# Fitting an antibody around a loop of a DUF4280 protein

An isoleucine sits in a surface loop of our target, a DUF4280 domain-containing protein from Bacteroidota. The starting antibody Fv surrounds it with heavy-chain side chains, while the light chain covers a neighboring hydrophobic patch. All structures and binding effects here are computed, not measured, and may be mistaken.

Target: MPKYLTEKTILRCSCSITPGALEVTSQMFYIINGLKVATASDNKPIVNIPCFGNCMQCSPLQPCIPIPLTWEKLSTHFDVNGSKCLTQNSYIRCARGGIISILFVAQETTEEDA

Starting design: VH: EVQLQQSGAELVKPGASVKISCKASGYTSTNDVMNWVKQSRGKSLEWIGYIYTKNGKTNYNQRFKGKATLTVDKSSSTAYIQLNSLTSEDSAVYYCARGHYDEGNILDYWGQGTSVTVSS VL: DIVMTQTTSSLSASLGDRVTISCRASQDIKGLLNWYQQKPDGTVKLLLYYASRLQSGVPSRFSGSGSGTDYSLTISNLEPEDIATYYCQQQYSSSYTFGGGTKLEIK

Folding the sequences together gives this model.
Amino acid sequence: MPKYLTEKTILRCSCSITPGALEVTSQMFYIINGLKVATASDNKPIVNIPCFGNCMQCSPLQPCIPIPLTWEKLSTHFDVNGSKCLTQNSYIRCARGGIISILFVAQETTEEDA
Amino acid sequence: EVQLQQSGAELVKPGASVKISCKASGYTSTNDVMNWVKQSRGKSLEWIGYIYTKNGKTNYNQRFKGKATLTVDKSSSTAYIQLNSLTSEDSAVYYCARGHYDEGNILDYWGQGTSVTVSS
Amino acid sequence: DIVMTQTTSSLSASLGDRVTISCRASQDIKGLLNWYQQKPDGTVKLLLYYASRLQSGVPSRFSGSGSGTDYSLTISNLEPEDIATYYCQQQYSSSYTFGGGTKLEIK
Repeated sequence: MPKYLTEKTILRCSCSITPGALEVTSQMFYIINGLKVATASDNKPIVNIPCFGNCMQCSPLQPCIPIPLTWEKLSTHFDVNGSKCLTQNSYIRCARGGIISILFVAQETTEEDA
Repeated sequence: EVQLQQSGAELVKPGASVKISCKASGYTSTNDVMNWVKQSRGKSLEWIGYIYTKNGKTNYNQRFKGKATLTVDKSSSTAYIQLNSLTSEDSAVYYCARGHYDEGNILDYWGQGTSVTVSS
Repeated sequence: DIVMTQTTSSLSASLGDRVTISCRASQDIKGLLNWYQQKPDGTVKLLLYYASRLQSGVPSRFSGSGSGTDYSLTISNLEPEDIATYYCQQQYSSSYTFGGGTKLEIK
């Protein structure tokens, strides 16, 4: 059962070695253990989804600045302000050819999309 | 078990080059990243760079561009650092340290270190 | 480069004590900070990663905290094997940097 994502979740891009932290700006109402819950609207480059340093296998150019598309594999049970929540299984494709996925979930609780 | 075995201590003259090896065992060289770290006597750790073992692509600390060259031999699971135009400032212990490409390159295993002494 | 500062270069404590080692980054590193232990013989091992996550095989008396620019490593119930130098390291940028180290002595 996948856990809900919050701000400070550690993301990785398949094209890069350097991880980055998710920022949440889509909402402030649902909080897990002091951390704002992430939604599908948290998909803006640099604002929500960080640069991932140098590209190591997908692109010849550096740095690996994301062009995120749409979050996939969202929560089936929970949304906030009309946006579905993100879960541990969620990922977002980058128009530059990478897949951005969850490396480490930030929330220490058992809040799960059951 | 992951083990990183580095080559032995080097005593070299100024202006020479040295090549240090780091042989990995207990895993394959498919998605690993090999980092190199310098520590001068009484000083902190200084990251030199890394090499992605899958494709040989490198990332260097700008201070070490031209000084250090990182390579890998996939067939022997051995990473190398070559240090050129040695001066007394290059006298230090050099570590290799492994990360995983898929796990954010956290330096989870370190070699024993190789002492390089540049004597005039 | 992101400068990592450990203002305490040396620290003395008694067995069983609780000690805290500080690390400050020159900019927000978003929790992408690791802690390493270097024993007197030169052996280096990872203790914690991403500020607070404990590496497998590391005793639970080690813990980490912090966010933004300010981070700390806490060791509770000091044991003789904890004599070492402790380094923080950021991986927020593509050019990794270490703190200056904090040498822990048991007295």

Numbering runs sequentially along each chain, without an antibody scheme.

## 1. Heavy-chain Asp102Asn, light-chain Tyr96Ile

With heavy-chain Asp102Asn and light-chain Tyr96Ile, predicted binding is about unchanged. Asn102 gives up the salt bridge to target Arg12 but still hydrogen-bonds to it, which may be enough. Tyr96 only grazed the target, and Ile96 makes no lasting contact. The starting design stays.

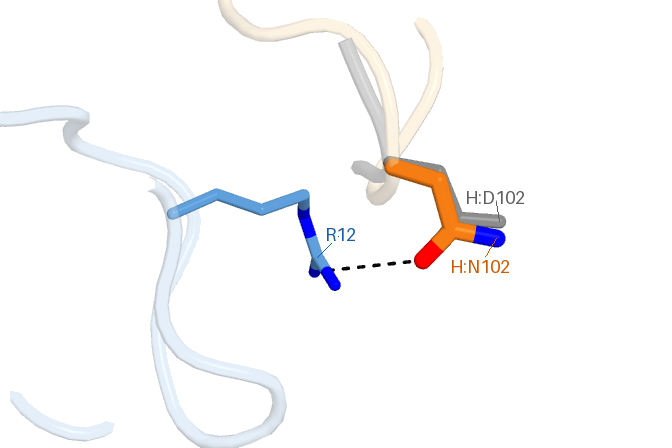
Heavy-chain Asp102Asn beside target Arg12, with the old side chain gray, the new one orange and target residues blue. Dashes in these pictures mark polar contacts in a single prediction; the text counts only contacts that most of the models share.

## 2. Heavy-chain Tyr101Arg/Asp102Gln

Heavy-chain Tyr101Arg/Asp102Gln gives a poorer predicted binder. Tyr101 hydrogen-bonded to the backbone of target Ser14, Cys15 and Ser16, and lay against Ile17 and Met56. A flexible, charged arginine may fill that niche badly, though the variant cannot be placed reliably enough to tell.

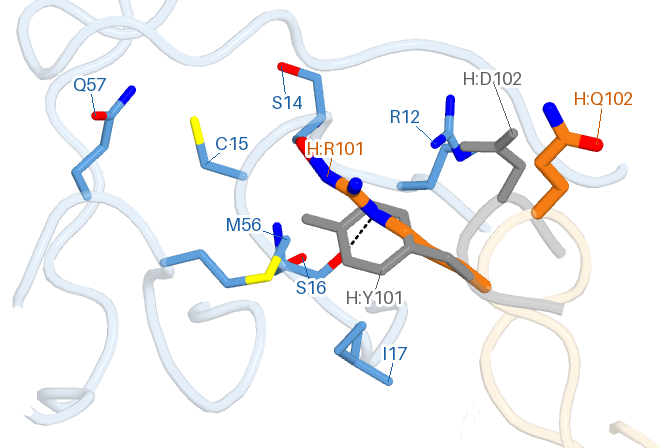
Heavy-chain Tyr101Arg/Asp102Gln with target Arg12, Ser14 to Ile17, Met56 and Gln57.

## 3. Heavy-chain Val33Ala/Tyr50Trp/Gly104Gln, light-chain Tyr50Lys

Combining heavy-chain Val33Ala/Tyr50Trp/Gly104Gln with light-chain Tyr50Lys makes the modelled interface deteriorate sharply. The heavy-chain positions all bordered target Ile17, while light-chain Tyr50 covered target Ile10, Pro19, Leu103 and Phe104. Reshaping the first site or putting a charge on the second could be responsible; the new binding mode is uncertain.

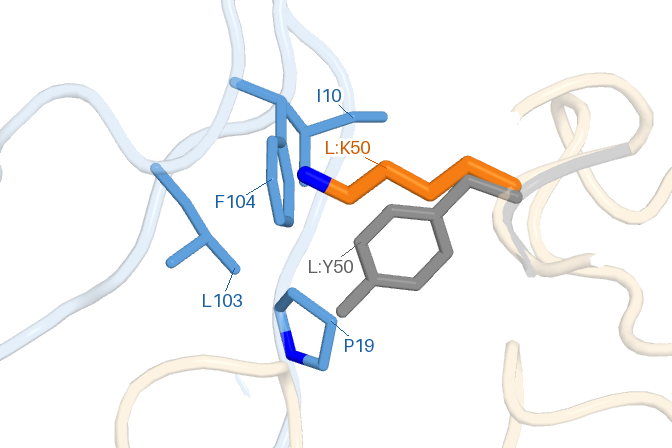
Light-chain Tyr50Lys, laid onto the earlier pose, with target Ile10, Pro19, Leu103 and Phe104.

## 4. Heavy-chain Asn55Ser/Lys57Ala/Tyr101Pro, light-chain Leu32Ile

The variant with heavy-chain Asn55Ser/Lys57Ala/Tyr101Pro and light-chain Leu32Ile is expected to be a much weaker binder. The original heavy-chain residues all contacted target Met56, and Leu32 touched target Ile10 and Pro19. No dependable pose emerges, but proline removes an aromatic ring and constrains CDR-H3, making it a plausible suspect.

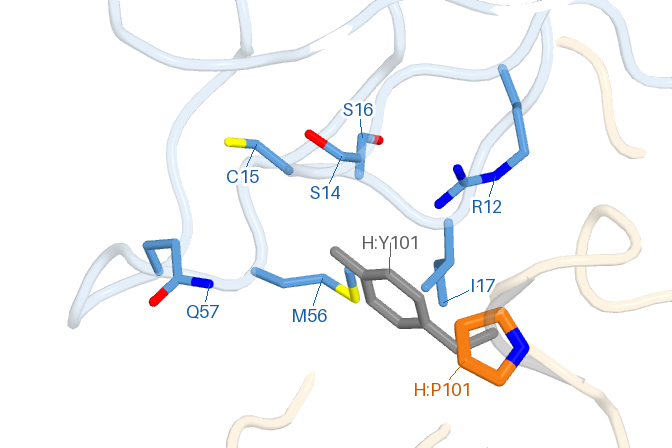
Heavy-chain Tyr101Pro with target Arg12, Ser14 to Ile17, Met56 and Gln57.

## 5. Heavy-chain Tyr50Phe/Asn55Tyr

Heavy-chain Tyr50Phe/Asn55Tyr underperforms in silico. Tyr50 rested on target Ile17 and Met56, and Asn55 hydrogen-bonded to the Met56 backbone. The lost hydroxyl or the added bulk at 55 might matter, but the placement is too unsure to say.

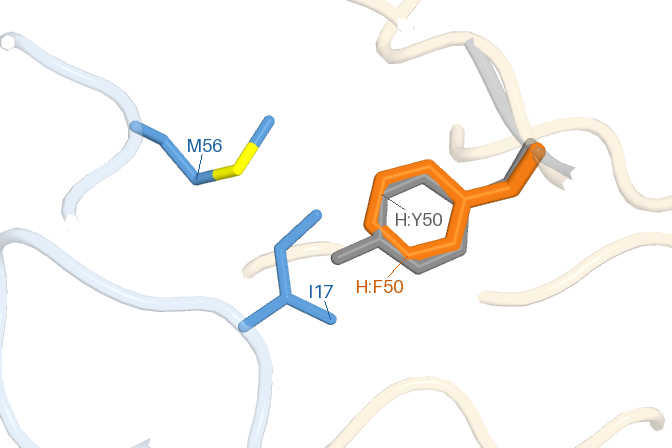
Heavy-chain Tyr50Phe with target Ile17 and Met56.

## 6. Heavy-chain Tyr101Phe, light-chain Gln91Asn

With heavy-chain Tyr101Phe and light-chain Gln91Asn, the modelled interface improves. Phe101 loses tyrosine's hydrogen bonds yet nestles against target Cys15, Ser16, Ile17, Met56 and Gln57, suggesting that the ring does much of the work. Position 91 shifts its faint contact from target Thr18 to Pro19. These contacts do not clearly explain the gain, but both mutations carry forward.

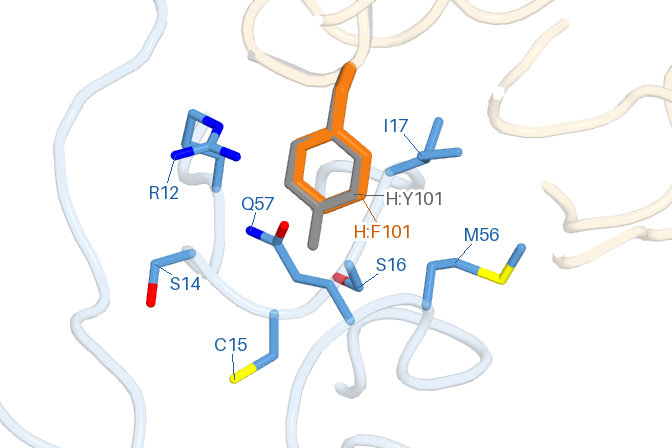
Heavy-chain Tyr101Phe with target Arg12, Ser14 to Ile17, Met56 and Gln57.

## 7. Heavy-chain Asn55Val/Thr58Asp, light-chain Tyr49Lys/Tyr92Ile

Heavy-chain Asn55Val/Thr58Asp plus light-chain Tyr49Lys/Tyr92Ile leaves predicted binding roughly level. Val55 loses the hydrogen bond to target Met56, and Lys49 only brushes target Phe104, where tyrosine packed. Positions 58 and 92 remain marginal. The lost contacts seem dispensable or offset, and variant 6 remains the best design so far.

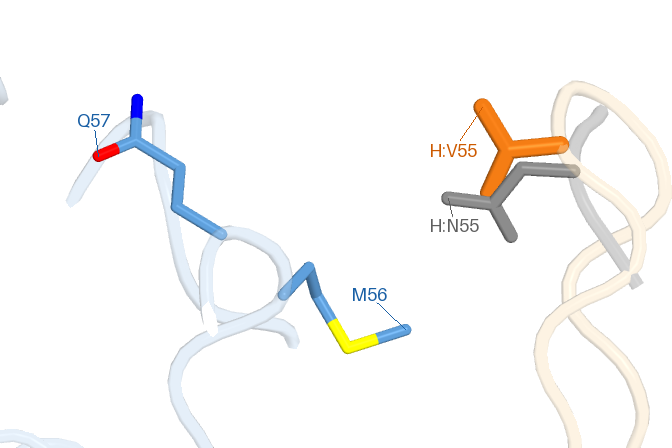
Heavy-chain Asn55Val with target Met56 and Gln57.

## 8. Heavy-chain Tyr52Phe/Asp102Tyr, light-chain Ser94Arg/Tyr96Asn

Predicted binding is far weaker with heavy-chain Tyr52Phe/Asp102Tyr and light-chain Ser94Arg/Tyr96Asn. Tyr52 had hydrogen-bonded to target Gln57, and Asp102 had paired with target Arg12. The light-chain positions skimmed target Thr18 and Ile17, where a long arginine might crowd the loop. Without a trustworthy model of the complex, the cause stays open.

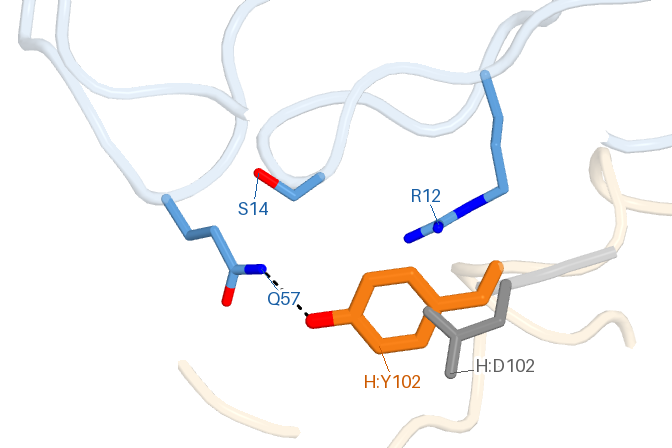
Heavy-chain Asp102Tyr with target Arg12, Ser14 and Gln57.

## 9. Light-chain Ser93Thr/Ser94Asp

Light-chain Ser93Thr/Ser94Asp is a better predicted binder. Ser94 hardly reached target Thr18, whereas Asp94 hydrogen-bonds to it, and Thr93 now brushes it too. A short carboxylate is a natural partner for a threonine, so this bond probably helps, though the mutations were not tested apart. Both are kept.

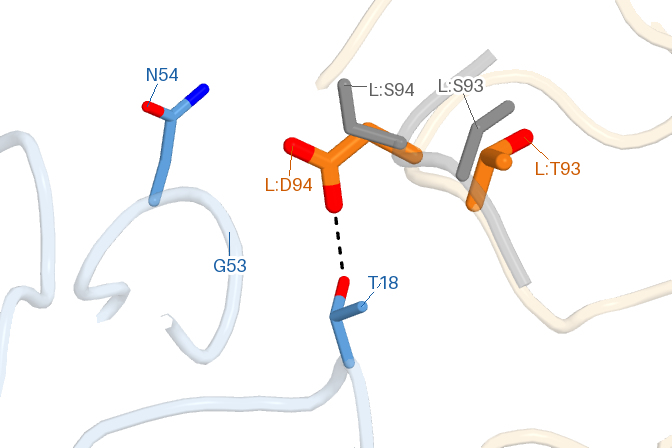
Light-chain Ser93Thr/Ser94Asp with target Thr18, Gly53 and Asn54.

## 10. Heavy-chain Gly56Asp/Phe101Tyr, light-chain Leu32Ile/Tyr92Ala

Adding heavy-chain Gly56Asp/Phe101Tyr and light-chain Leu32Ile/Tyr92Ala yields stronger predicted binding. The restored Tyr101 regains its hydrogen bonds to the backbone of target Ser14, Cys15 and Ser16. Ile32 keeps leucine's contacts with target Ile10 and Pro19 and adds Gly20. Asp56 has no steady contact, and position 92 stays peripheral.

Nearby, heavy-chain Lys57 gains a hydrogen bond to the backbone of target Cys58, and light-chain Asp94 settles against target Asn54. The benefit may be spread over several changes, and the whole set carries forward.

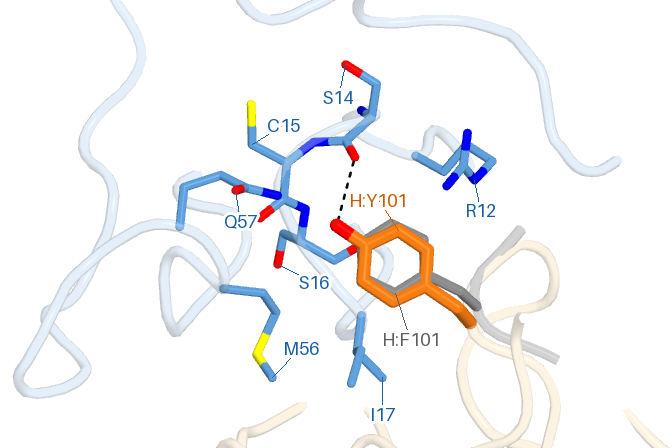
Heavy-chain Phe101Tyr with target Arg12, Ser14 to Ile17, Met56 and Gln57.

## 11. Light-chain Ile32Thr/Tyr50Trp

Light-chain Ile32Thr/Tyr50Trp underperforms badly in silico. The smaller, more polar Thr32 scarcely touches target Ile10 and Pro19. Trp50 keeps target Leu103 and Phe104 but trades Pro19 for Ile10. Leaving Pro19 poorly covered from both sides may be costly, as may the new proximity of like charges on light-chain Asp28 and target Glu23.

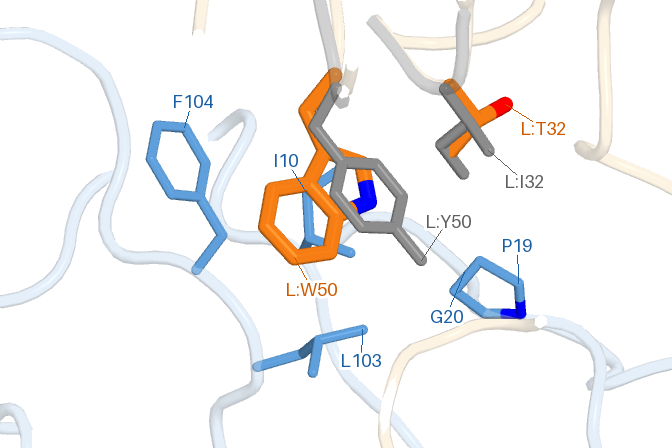
Light-chain Ile32Thr/Tyr50Trp with target Ile10, Pro19, Gly20, Leu103 and Phe104.

## 12. Heavy-chain Tyr52Phe/Glu103Ser, light-chain Arg53Thr/Asn91Met

The modelled interface deteriorates with heavy-chain Tyr52Phe/Glu103Ser and light-chain Arg53Thr/Asn91Met. Thr53 still touches target Phe104 but loses arginine's salt bridge to Glu108 and its hydrogen bond to the Val105 backbone. Phe52 stays on target Met56 and adds Gln57, while positions 103 and 91 remain marginal. The shorter reach at 53 may contribute, as may heavy-chain Lys57 letting go of target Cys58.

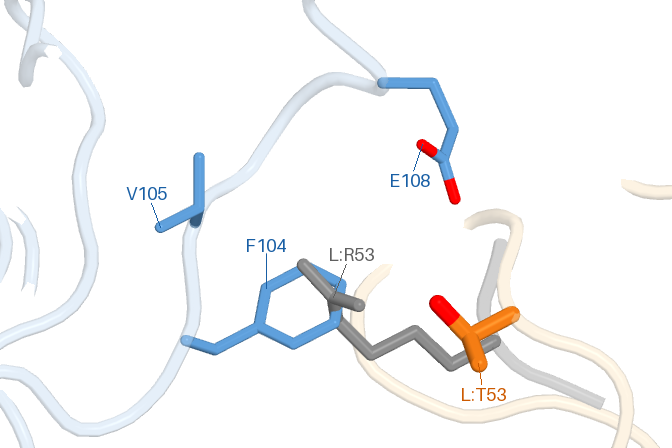
Light-chain Arg53Thr with target Phe104, Val105 and Glu108.

## 13. Heavy-chain Asp102Tyr, light-chain Ala92Ser

Heavy-chain Asp102Tyr with light-chain Ala92Ser performs about as well in silico as the best design so far. Tyr102 keeps the backbone hydrogen bond and packing with target Arg12, and Ser92, like alanine, just grazes target Thr18 and Pro19. As in variant 1, the salt bridge looks optional. Neither mutation is retained.

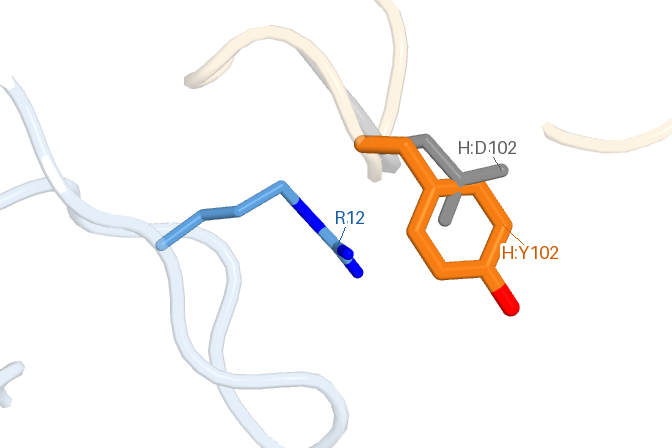
Heavy-chain Asp102Tyr with target Arg12.

## 14. Heavy-chain Asn59Trp/Asp102Asn, light-chain Arg53Glu/Asp94Leu

Heavy-chain Asn59Trp/Asp102Asn together with light-chain Arg53Glu/Asp94Leu makes a far poorer predicted binder. Leu94 cannot keep aspartate's hydrogen bonds to target Thr18 and Asn54. Glu53 loses the links to target Val105 and Glu108 and brings a negative charge toward that glutamate. Trp59 adds packing on target Asn54 and Leu61, evidently not enough to compensate. Since Asn102 was tolerated earlier, the light-chain changes are the likelier causes.

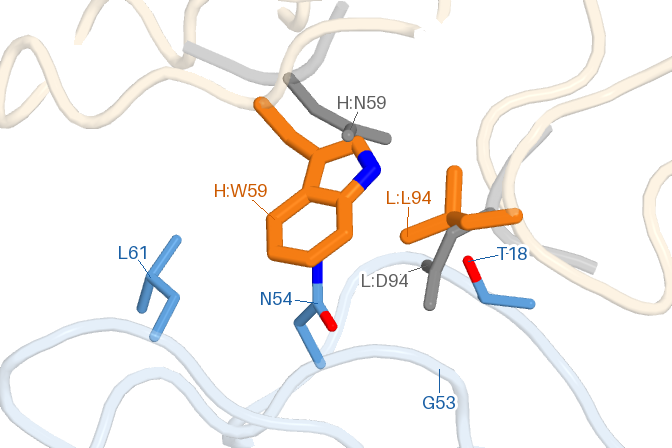
Light-chain Asp94Leu and heavy-chain Asn59Trp with target Thr18, Gly53, Asn54 and Leu61.

## 15. Light-chain Tyr50Met/Arg53Trp

Under light-chain Tyr50Met/Arg53Trp, the modelled interface holds about steady. Met50 keeps target Phe104 and reaches Ile10, leaving Pro19 and Leu103. Trp53 exchanges arginine's polar bonds for packing on target Val105, and heavy-chain Ile106 now meets target Phe104. Nonpolar contact apparently can stand in for the salt bridge here, but the pair is not adopted.

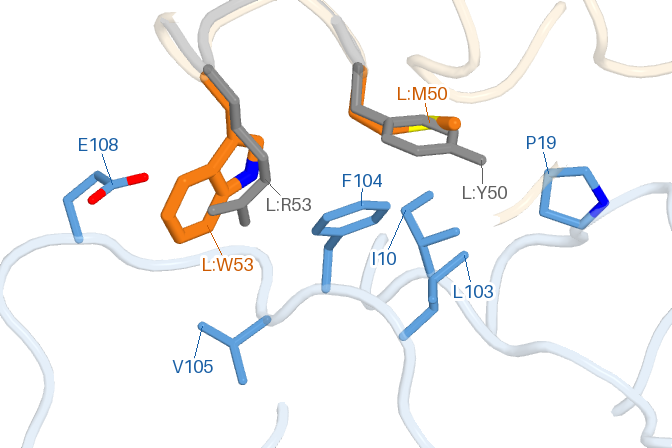
Light-chain Tyr50Met/Arg53Trp with target Ile10, Pro19, Leu103, Phe104, Val105 and Glu108.

## The resulting design

Variant 10 is the overall best, carrying heavy-chain Gly56Asp and light-chain Leu32Ile/Gln91Asn/Tyr92Ala/Ser93Thr/Ser94Asp. It is expected to be a much stronger binder than the starting design, although its modelled interface is only moderately certain.

Final design: VH: EVQLQQSGAELVKPGASVKISCKASGYTSTNDVMNWVKQSRGKSLEWIGYIYTKNDKTNYNQRFKGKATLTVDKSSSTAYIQLNSLTSEDSAVYYCARGHYDEGNILDYWGQGTSVTVSS VL: DIVMTQTTSSLSASLGDRVTISCRASQDIKGILNWYQQKPDGTVKLLLYYASRLQSGVPSRFSGSGSGTDYSLTISNLEPEDIATYYCQQNATDSYTFGGGTKLEIK

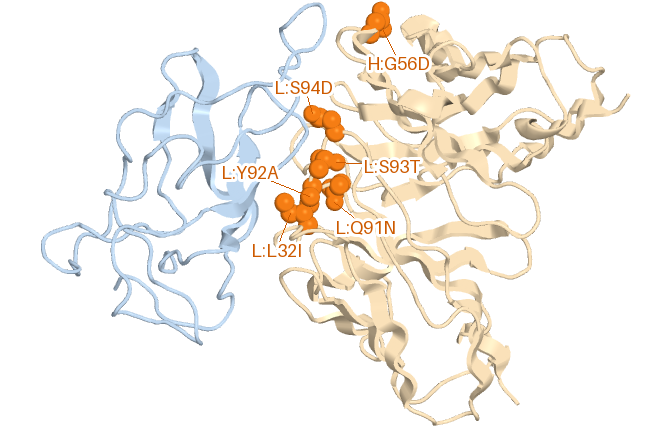
The final complex, with the target pale blue, the binder pale orange and side chains that differ from the start as orange spheres.

## What this target wants

Most mutations came in groups, so these preferences are inferences. The predictions favor an aromatic ring at heavy-chain 101, with heavy-chain Val33 and Tyr50 retained around target Ile17. Tyrosine at 101 also bonds to the target backbone, though phenylalanine serves. Heavy-chain 102 can meet target Arg12 without a negative charge.

On the light chain, they favor aspartate at 94 for target Thr18 and Asn54, isoleucine or leucine at 32 over target Ile10 and Pro19, and tyrosine at 50 on the patch around target Phe104. Arginine suits 53, although tryptophan there with methionine at 50 does comparably well.

Changes to avoid, judging by the company of weaker predicted binding, are arginine or proline at heavy-chain 101 and, on the light chain, threonine at 32, lysine or tryptophan at 50, threonine or glutamate at 53, and arginine or leucine at 94.